User: What chemical problem does this site on ArsD, an arsenical resistance protein from Moorella, pose for a nanobody? Here are the sequences.

Target: MAKVKVEIYDYPSSGGGCGCGCGGGAAMTTAAIKKQVGELQQQLEEKFAGQAEAVYIDLRAVPRDQVPSELRALTNGPYPAPLVVVDGTPRYAGDIPCEEIIKEVGNILA

Starting nanobody: QVQLQESGGGLVQPGGSLRLSCAASGTFSLGYLMGWYRQAPGKERELVASINNNGGTYYAESVEGRFTISRDNVKNTLYLQMNSLKPEDTAMYYCRDYSSGSWGQGTQVTVSS

Expert: The site mixes charged and hydrophobic strand residues with an adjoining loop and short helix, so a binder must cover greasy patches while satisfying nearby polar groups. Every structure and effect here is computed rather than measured. Numbering is sequential along each chain, not by an antibody scheme. Each candidate is compared with the template, the best design so far.

User: Does G31K make the nanobody bind better?

Expert: No, predicted binding is worse. Gly31 in CDR1 only grazes target Lys5 and Glu7. Lysine may crowd that spot, but no reliable pose emerges to check.

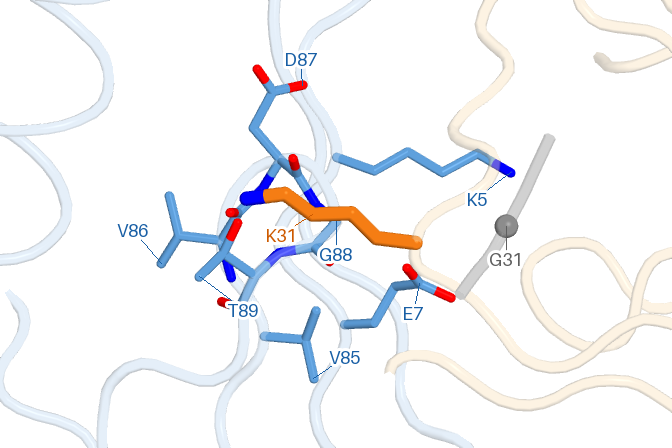
G31K overlaid on the template's pose near target Lys5 and Glu7, with the old side chain gray, the new orange and target residues blue. Throughout, dashed lines are the polar contacts of just the one model drawn; the text counts only contacts that most of the models share.

User: Is binding preserved with Y58F?

Expert: Yes, it is essentially preserved in the prediction. Either ring in CDR2 rests against target Asp65 and Gln66, so the hydroxyl seems dispensable. The template keeps Tyr58.

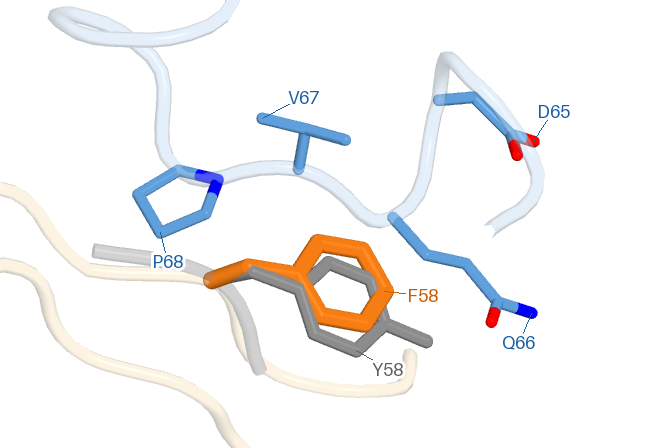
Y58F beside target Asp65 and Gln66.

User: How does L30I compare with the template?

Expert: Its predicted affinity falls short. Leu30 in CDR1 scarcely reaches target Lys5, and the candidate has no dependable pose. Branching nearer the backbone might disturb the loop.

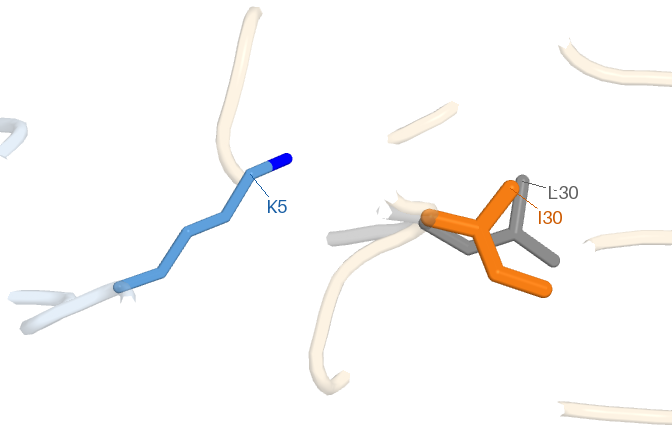
L30I near target Lys5.

User: Should we expect F28W/Y58S to help?

Expert: Yes, improvement is expected, and this becomes the template. In CDR1, Phe28 only brushes target Ala2 and Lys5, whereas the larger Trp28 lies against Lys3 and Lys5. Ser58 stays against target Gln66 and adds a hydrogen bond to the Asp65 backbone, while binder Asn52 settles onto target Pro68. Neither swap can be credited alone.

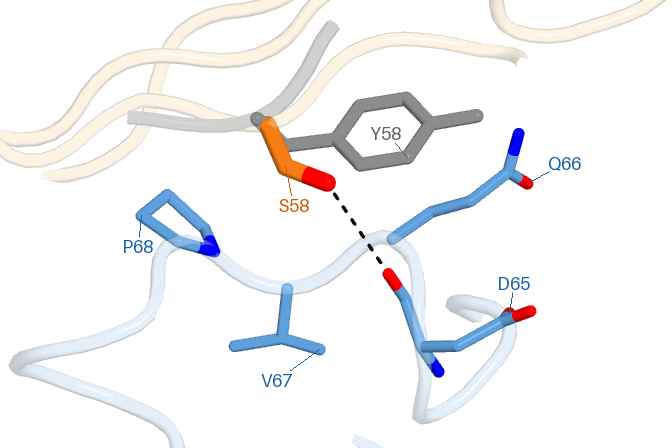
Y58S beside target Asp65, Gln66 and Pro68.

User: Which way does T57N move binding?

Expert: Sharply downward, as predicted. Thr57 in CDR2 makes only glancing contact with target Pro68 and Ser69, and the candidate cannot be placed confidently. Those contacts don't explain the drop.

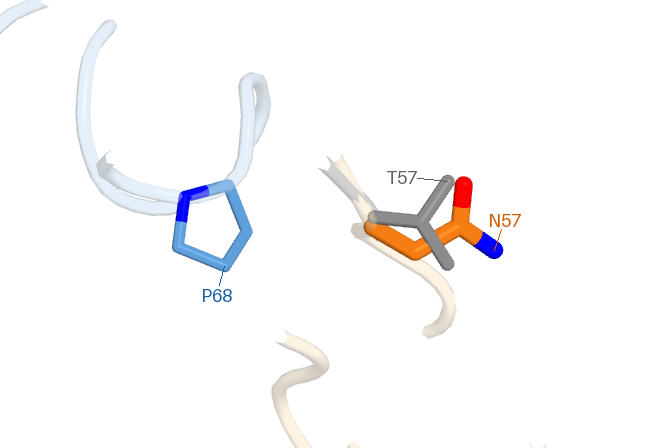
T57N overlaid on the template's pose near target Pro68.

User: Does G56D improve binding?

Expert: No, modelled binding stays about the same, so Gly56 remains. This CDR2 glycine skims target Pro68. Aspartate hydrogen-bonds to target Ser69 and the Glu70 backbone, but repulsion from Glu70's carboxylate may offset that.

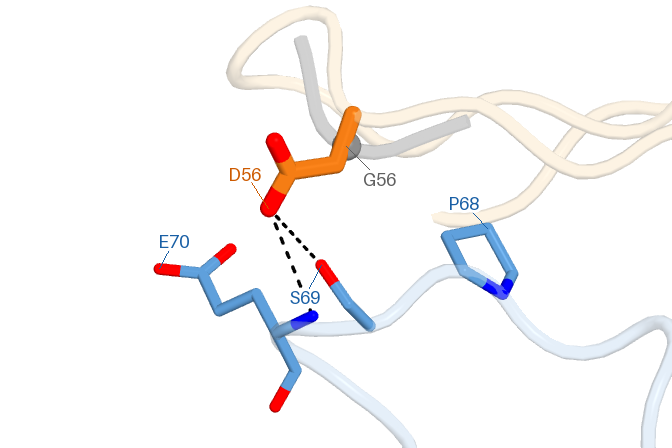
G56D beside target Pro68, Ser69 and Glu70.

User: Does binding survive N52L?

Expert: It survives and improves greatly in the prediction, giving a new template. Asn52 in CDR2 touches target Pro68, while leucine covers both Pro68 and Leu71. Binder Ser58 also reaches Pro68, although binder Leu33 gives up Leu71. A greasy side chain probably suits this hydrophobic patch better than an amide.

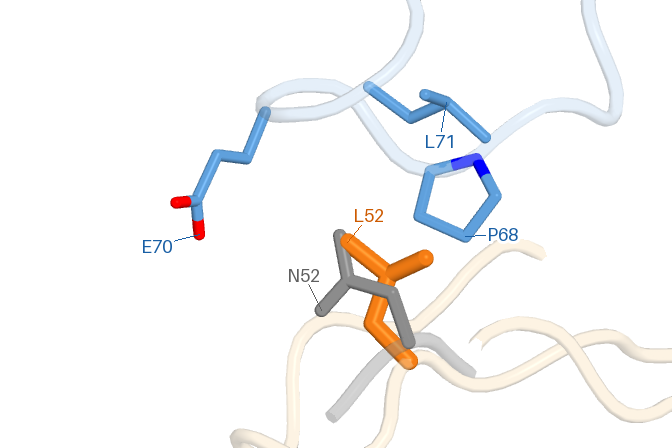
N52L beside target Pro68 and Leu71.

User: How does S58E measure up?

Expert: It falls far short in predicted affinity. Ser58 bonds to the target's Asp65 backbone and nestles against Gln66 and Pro68; glutamate yields no trustworthy pose. A carboxylate cannot donate a hydrogen bond and may be repelled by Asp65.

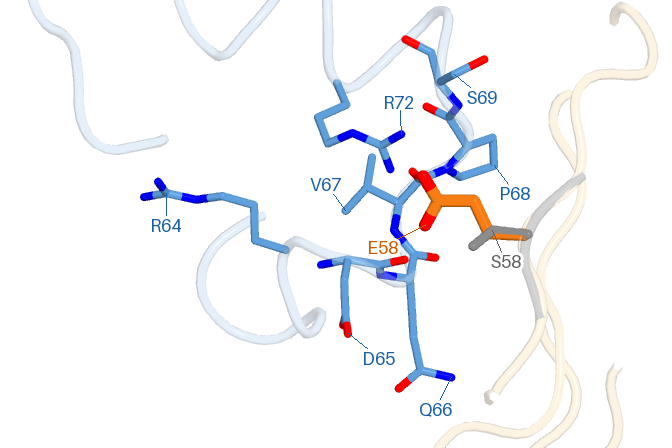
S58E overlaid on the template's pose near target Asp65, Gln66 and Pro68.

User: Would S58D be an improvement?

Expert: No, expect a steep decline. The pose shifts, Asp58 retains only target Pro68, and binder framework residue Leu47 loses its backbone hydrogen bond to target Gln66. Both acids fare badly, suggesting that negative charge is unwelcome here.

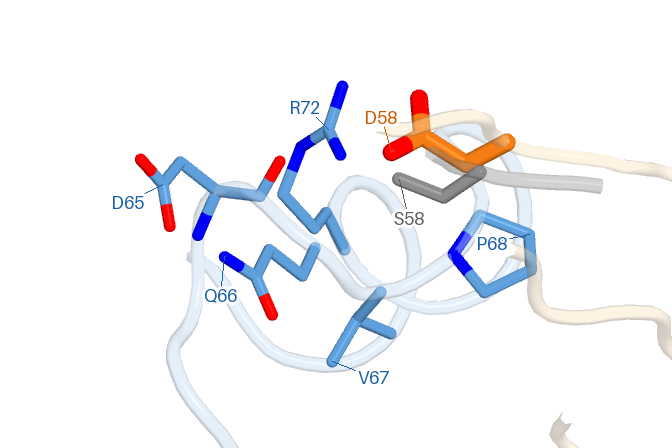
S58D near target Asp65, Gln66 and Pro68.

User: In which direction does G56R/S58N take binding?

Expert: Far downward in the prediction. Arg56 forms a salt bridge with target Glu70, and Asn58 keeps serine's contacts while adding target Val67. However, binder Leu47 again loses its bond to Gln66. The added bulk may unsettle the fit, though either swap could be responsible.

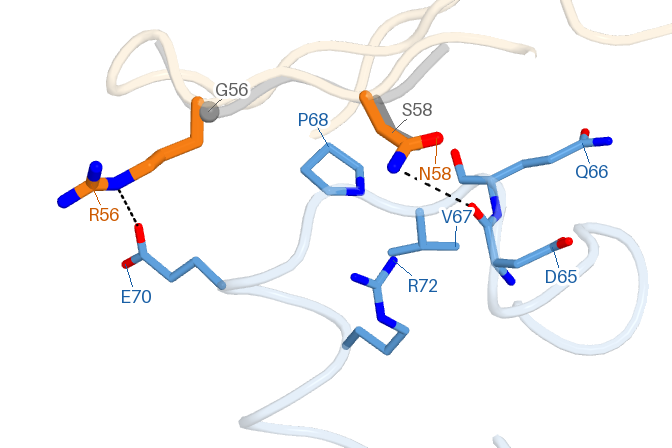
G56R/S58N near target Asp65, Gln66, Val67 and Glu70.

User: Does G31S/D97L bind better?

Expert: No, it is predicted to bind far worse, and its pose is uncertain. The swaps add a side chain near target Lys5 and Glu7 and remove the salt bridge from CDR3's Asp97 to Lys5. Either could be costly.

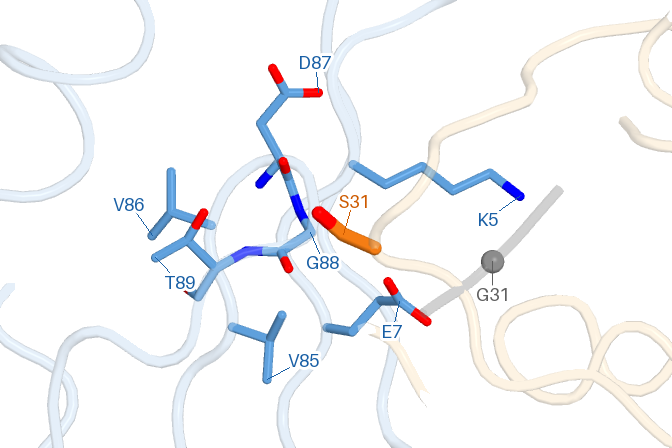
G31S overlaid on the template's pose near target Lys5 and Glu7.

User: Is binding maintained with M34V?

Expert: No, computed binding is reduced. Neither side chain at this CDR1 position touches the target consistently, so any cause is probably indirect, perhaps in the nanobody's own packing.

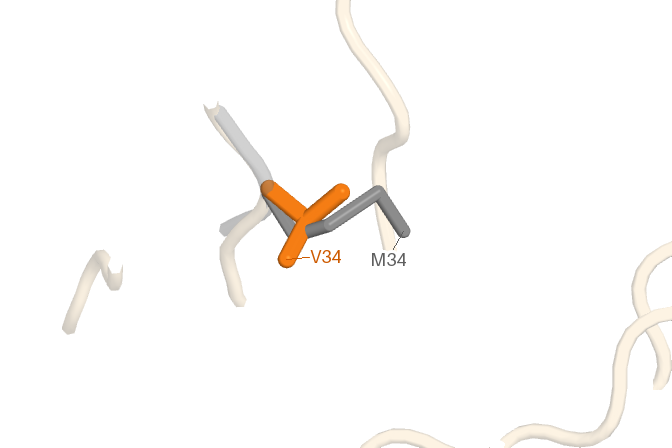
M34V, with no target residue close enough to draw.

User: How does G56D compare now that the template has Leu52?

Expert: It outperforms the template in the prediction and replaces it. Where glycine skims target Pro68, Asp56 now packs against it and hydrogen-bonds to Ser69's side chain and the backbones of Ser69 and Glu70, despite Glu70's nearby charge. The same swap is neutral alongside Asn52, so Leu52 may position the loop to benefit.

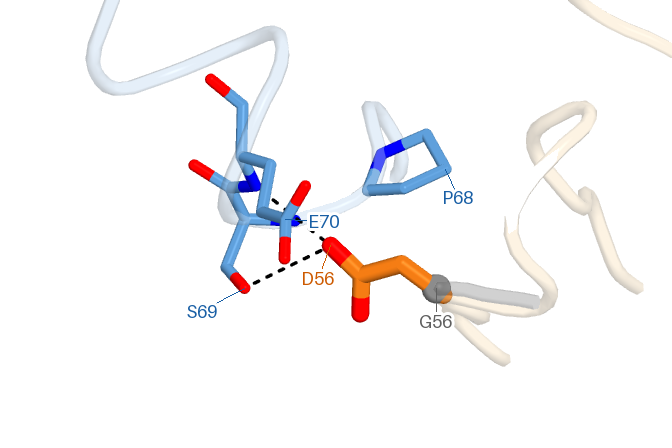
G56D beside target Pro68, Ser69 and Glu70.

User: Should we expect a gain from G31L?

Expert: No, expect a large decline. Leu31 presses on target Lys5 and binder Tyr32 gains a hydrogen bond to target Glu70, but binder Ser29 loses its backbone bond to Lys5. Every candidate replacing Gly31 fares worse, so the loop may need glycine's small size or flexibility.

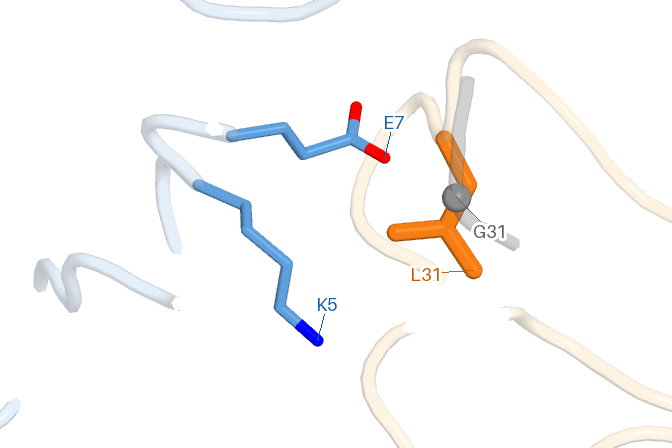
G31L beside target Lys5 and Glu7.

User: Which way does binding go with N54D?

Expert: Downward, by prediction. Asn54 in CDR2 hydrogen-bonds to target Glu70, whereas aspartate faces it with a like charge. That exchange plausibly outweighs gains elsewhere, including a backbone bond from binder Leu33 to target Tyr9.

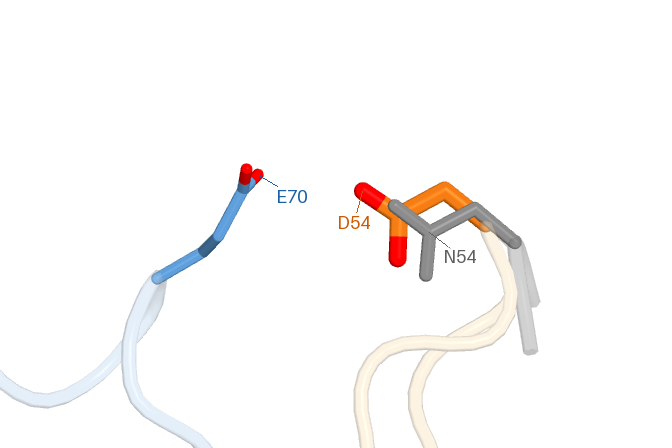
N54D beside target Glu70.

User: Does W28Q/Y98T strengthen binding?

Expert: No, modelled binding is much weaker. Trp28 lies against target Lys5 and Glu53, while glutamine merely brushes Ala2. Tyr98 in CDR3 covers target Ile57 and Val62, which threonine hardly reaches. Binder Ser29 also loses its bond to Lys5. Lost aromatic packing is a likely cause, though each ring's share is unknown.

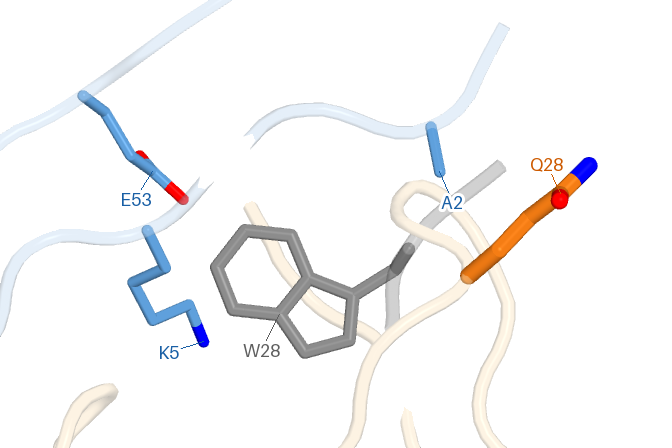
W28Q near target Ala2, Lys5 and Glu53.

User: Is binding preserved with D56R?

Expert: No, it is greatly reduced in the prediction. Arginine keeps contact with target Pro68 but loses aspartate's hydrogen bonds to Ser69 and Glu70, and forms no salt bridge. Those short bonds seem to matter more than opposing Glu70's charge.

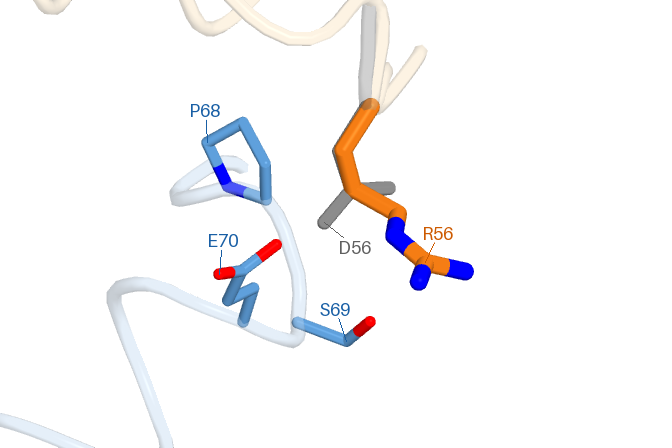
D56R beside target Pro68, Ser69 and Glu70.

User: Which design comes out best overall?

Expert: The one carrying F28W/N52L/G56D/Y58S, with a confidently modelled interface and far better predicted binding than the start.

Final nanobody: QVQLQESGGGLVQPGGSLRLSCAASGTWSLGYLMGWYRQAPGKERELVASILNNGDTSYAESVEGRFTISRDNVKNTLYLQMNSLKPEDTAMYYCRDYSSGSWGQGTQVTVSS

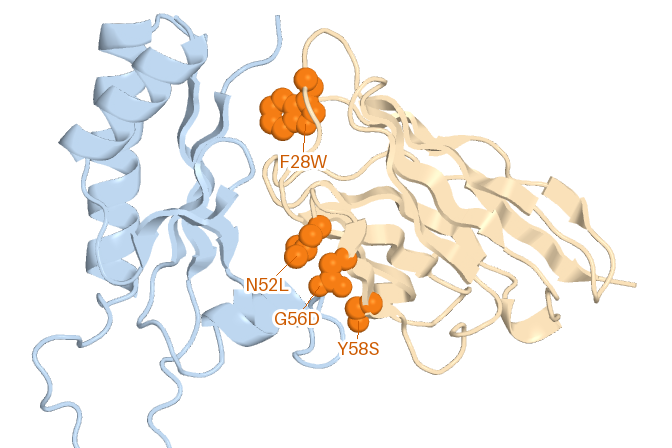
The final complex, with the target pale blue, the binder pale orange and side chains that differ from the start as orange spheres.

User: What does this target want from a binder?

Expert: The predictions favor hydrophobic cover for target Pro68 and Leu71, with binder Leu52 the clearest single gain. Around it they favor short polar side chains: Asn54 for target Glu70, Asp56 for Ser69 and the adjacent backbone, and Ser58 for the Asp65 backbone.

On the strands, the favored design puts Trp28 against target Lys5 and Glu53, Tyr98 over Ile57 and Val62, and Asp97 in a salt bridge with Lys5, although these are only varied in paired swaps. Binder Tyr32, never varied, bonds to target Glu7 through its backbone and covers Tyr9, Leu71, Val85 and Pro90.

In the binder, the predictions argue against acids at 54 or 58, arginine at 56 and replacing Gly31. They also favor keeping Leu30, Met34 and Thr57, even though these make little or no contact with the target.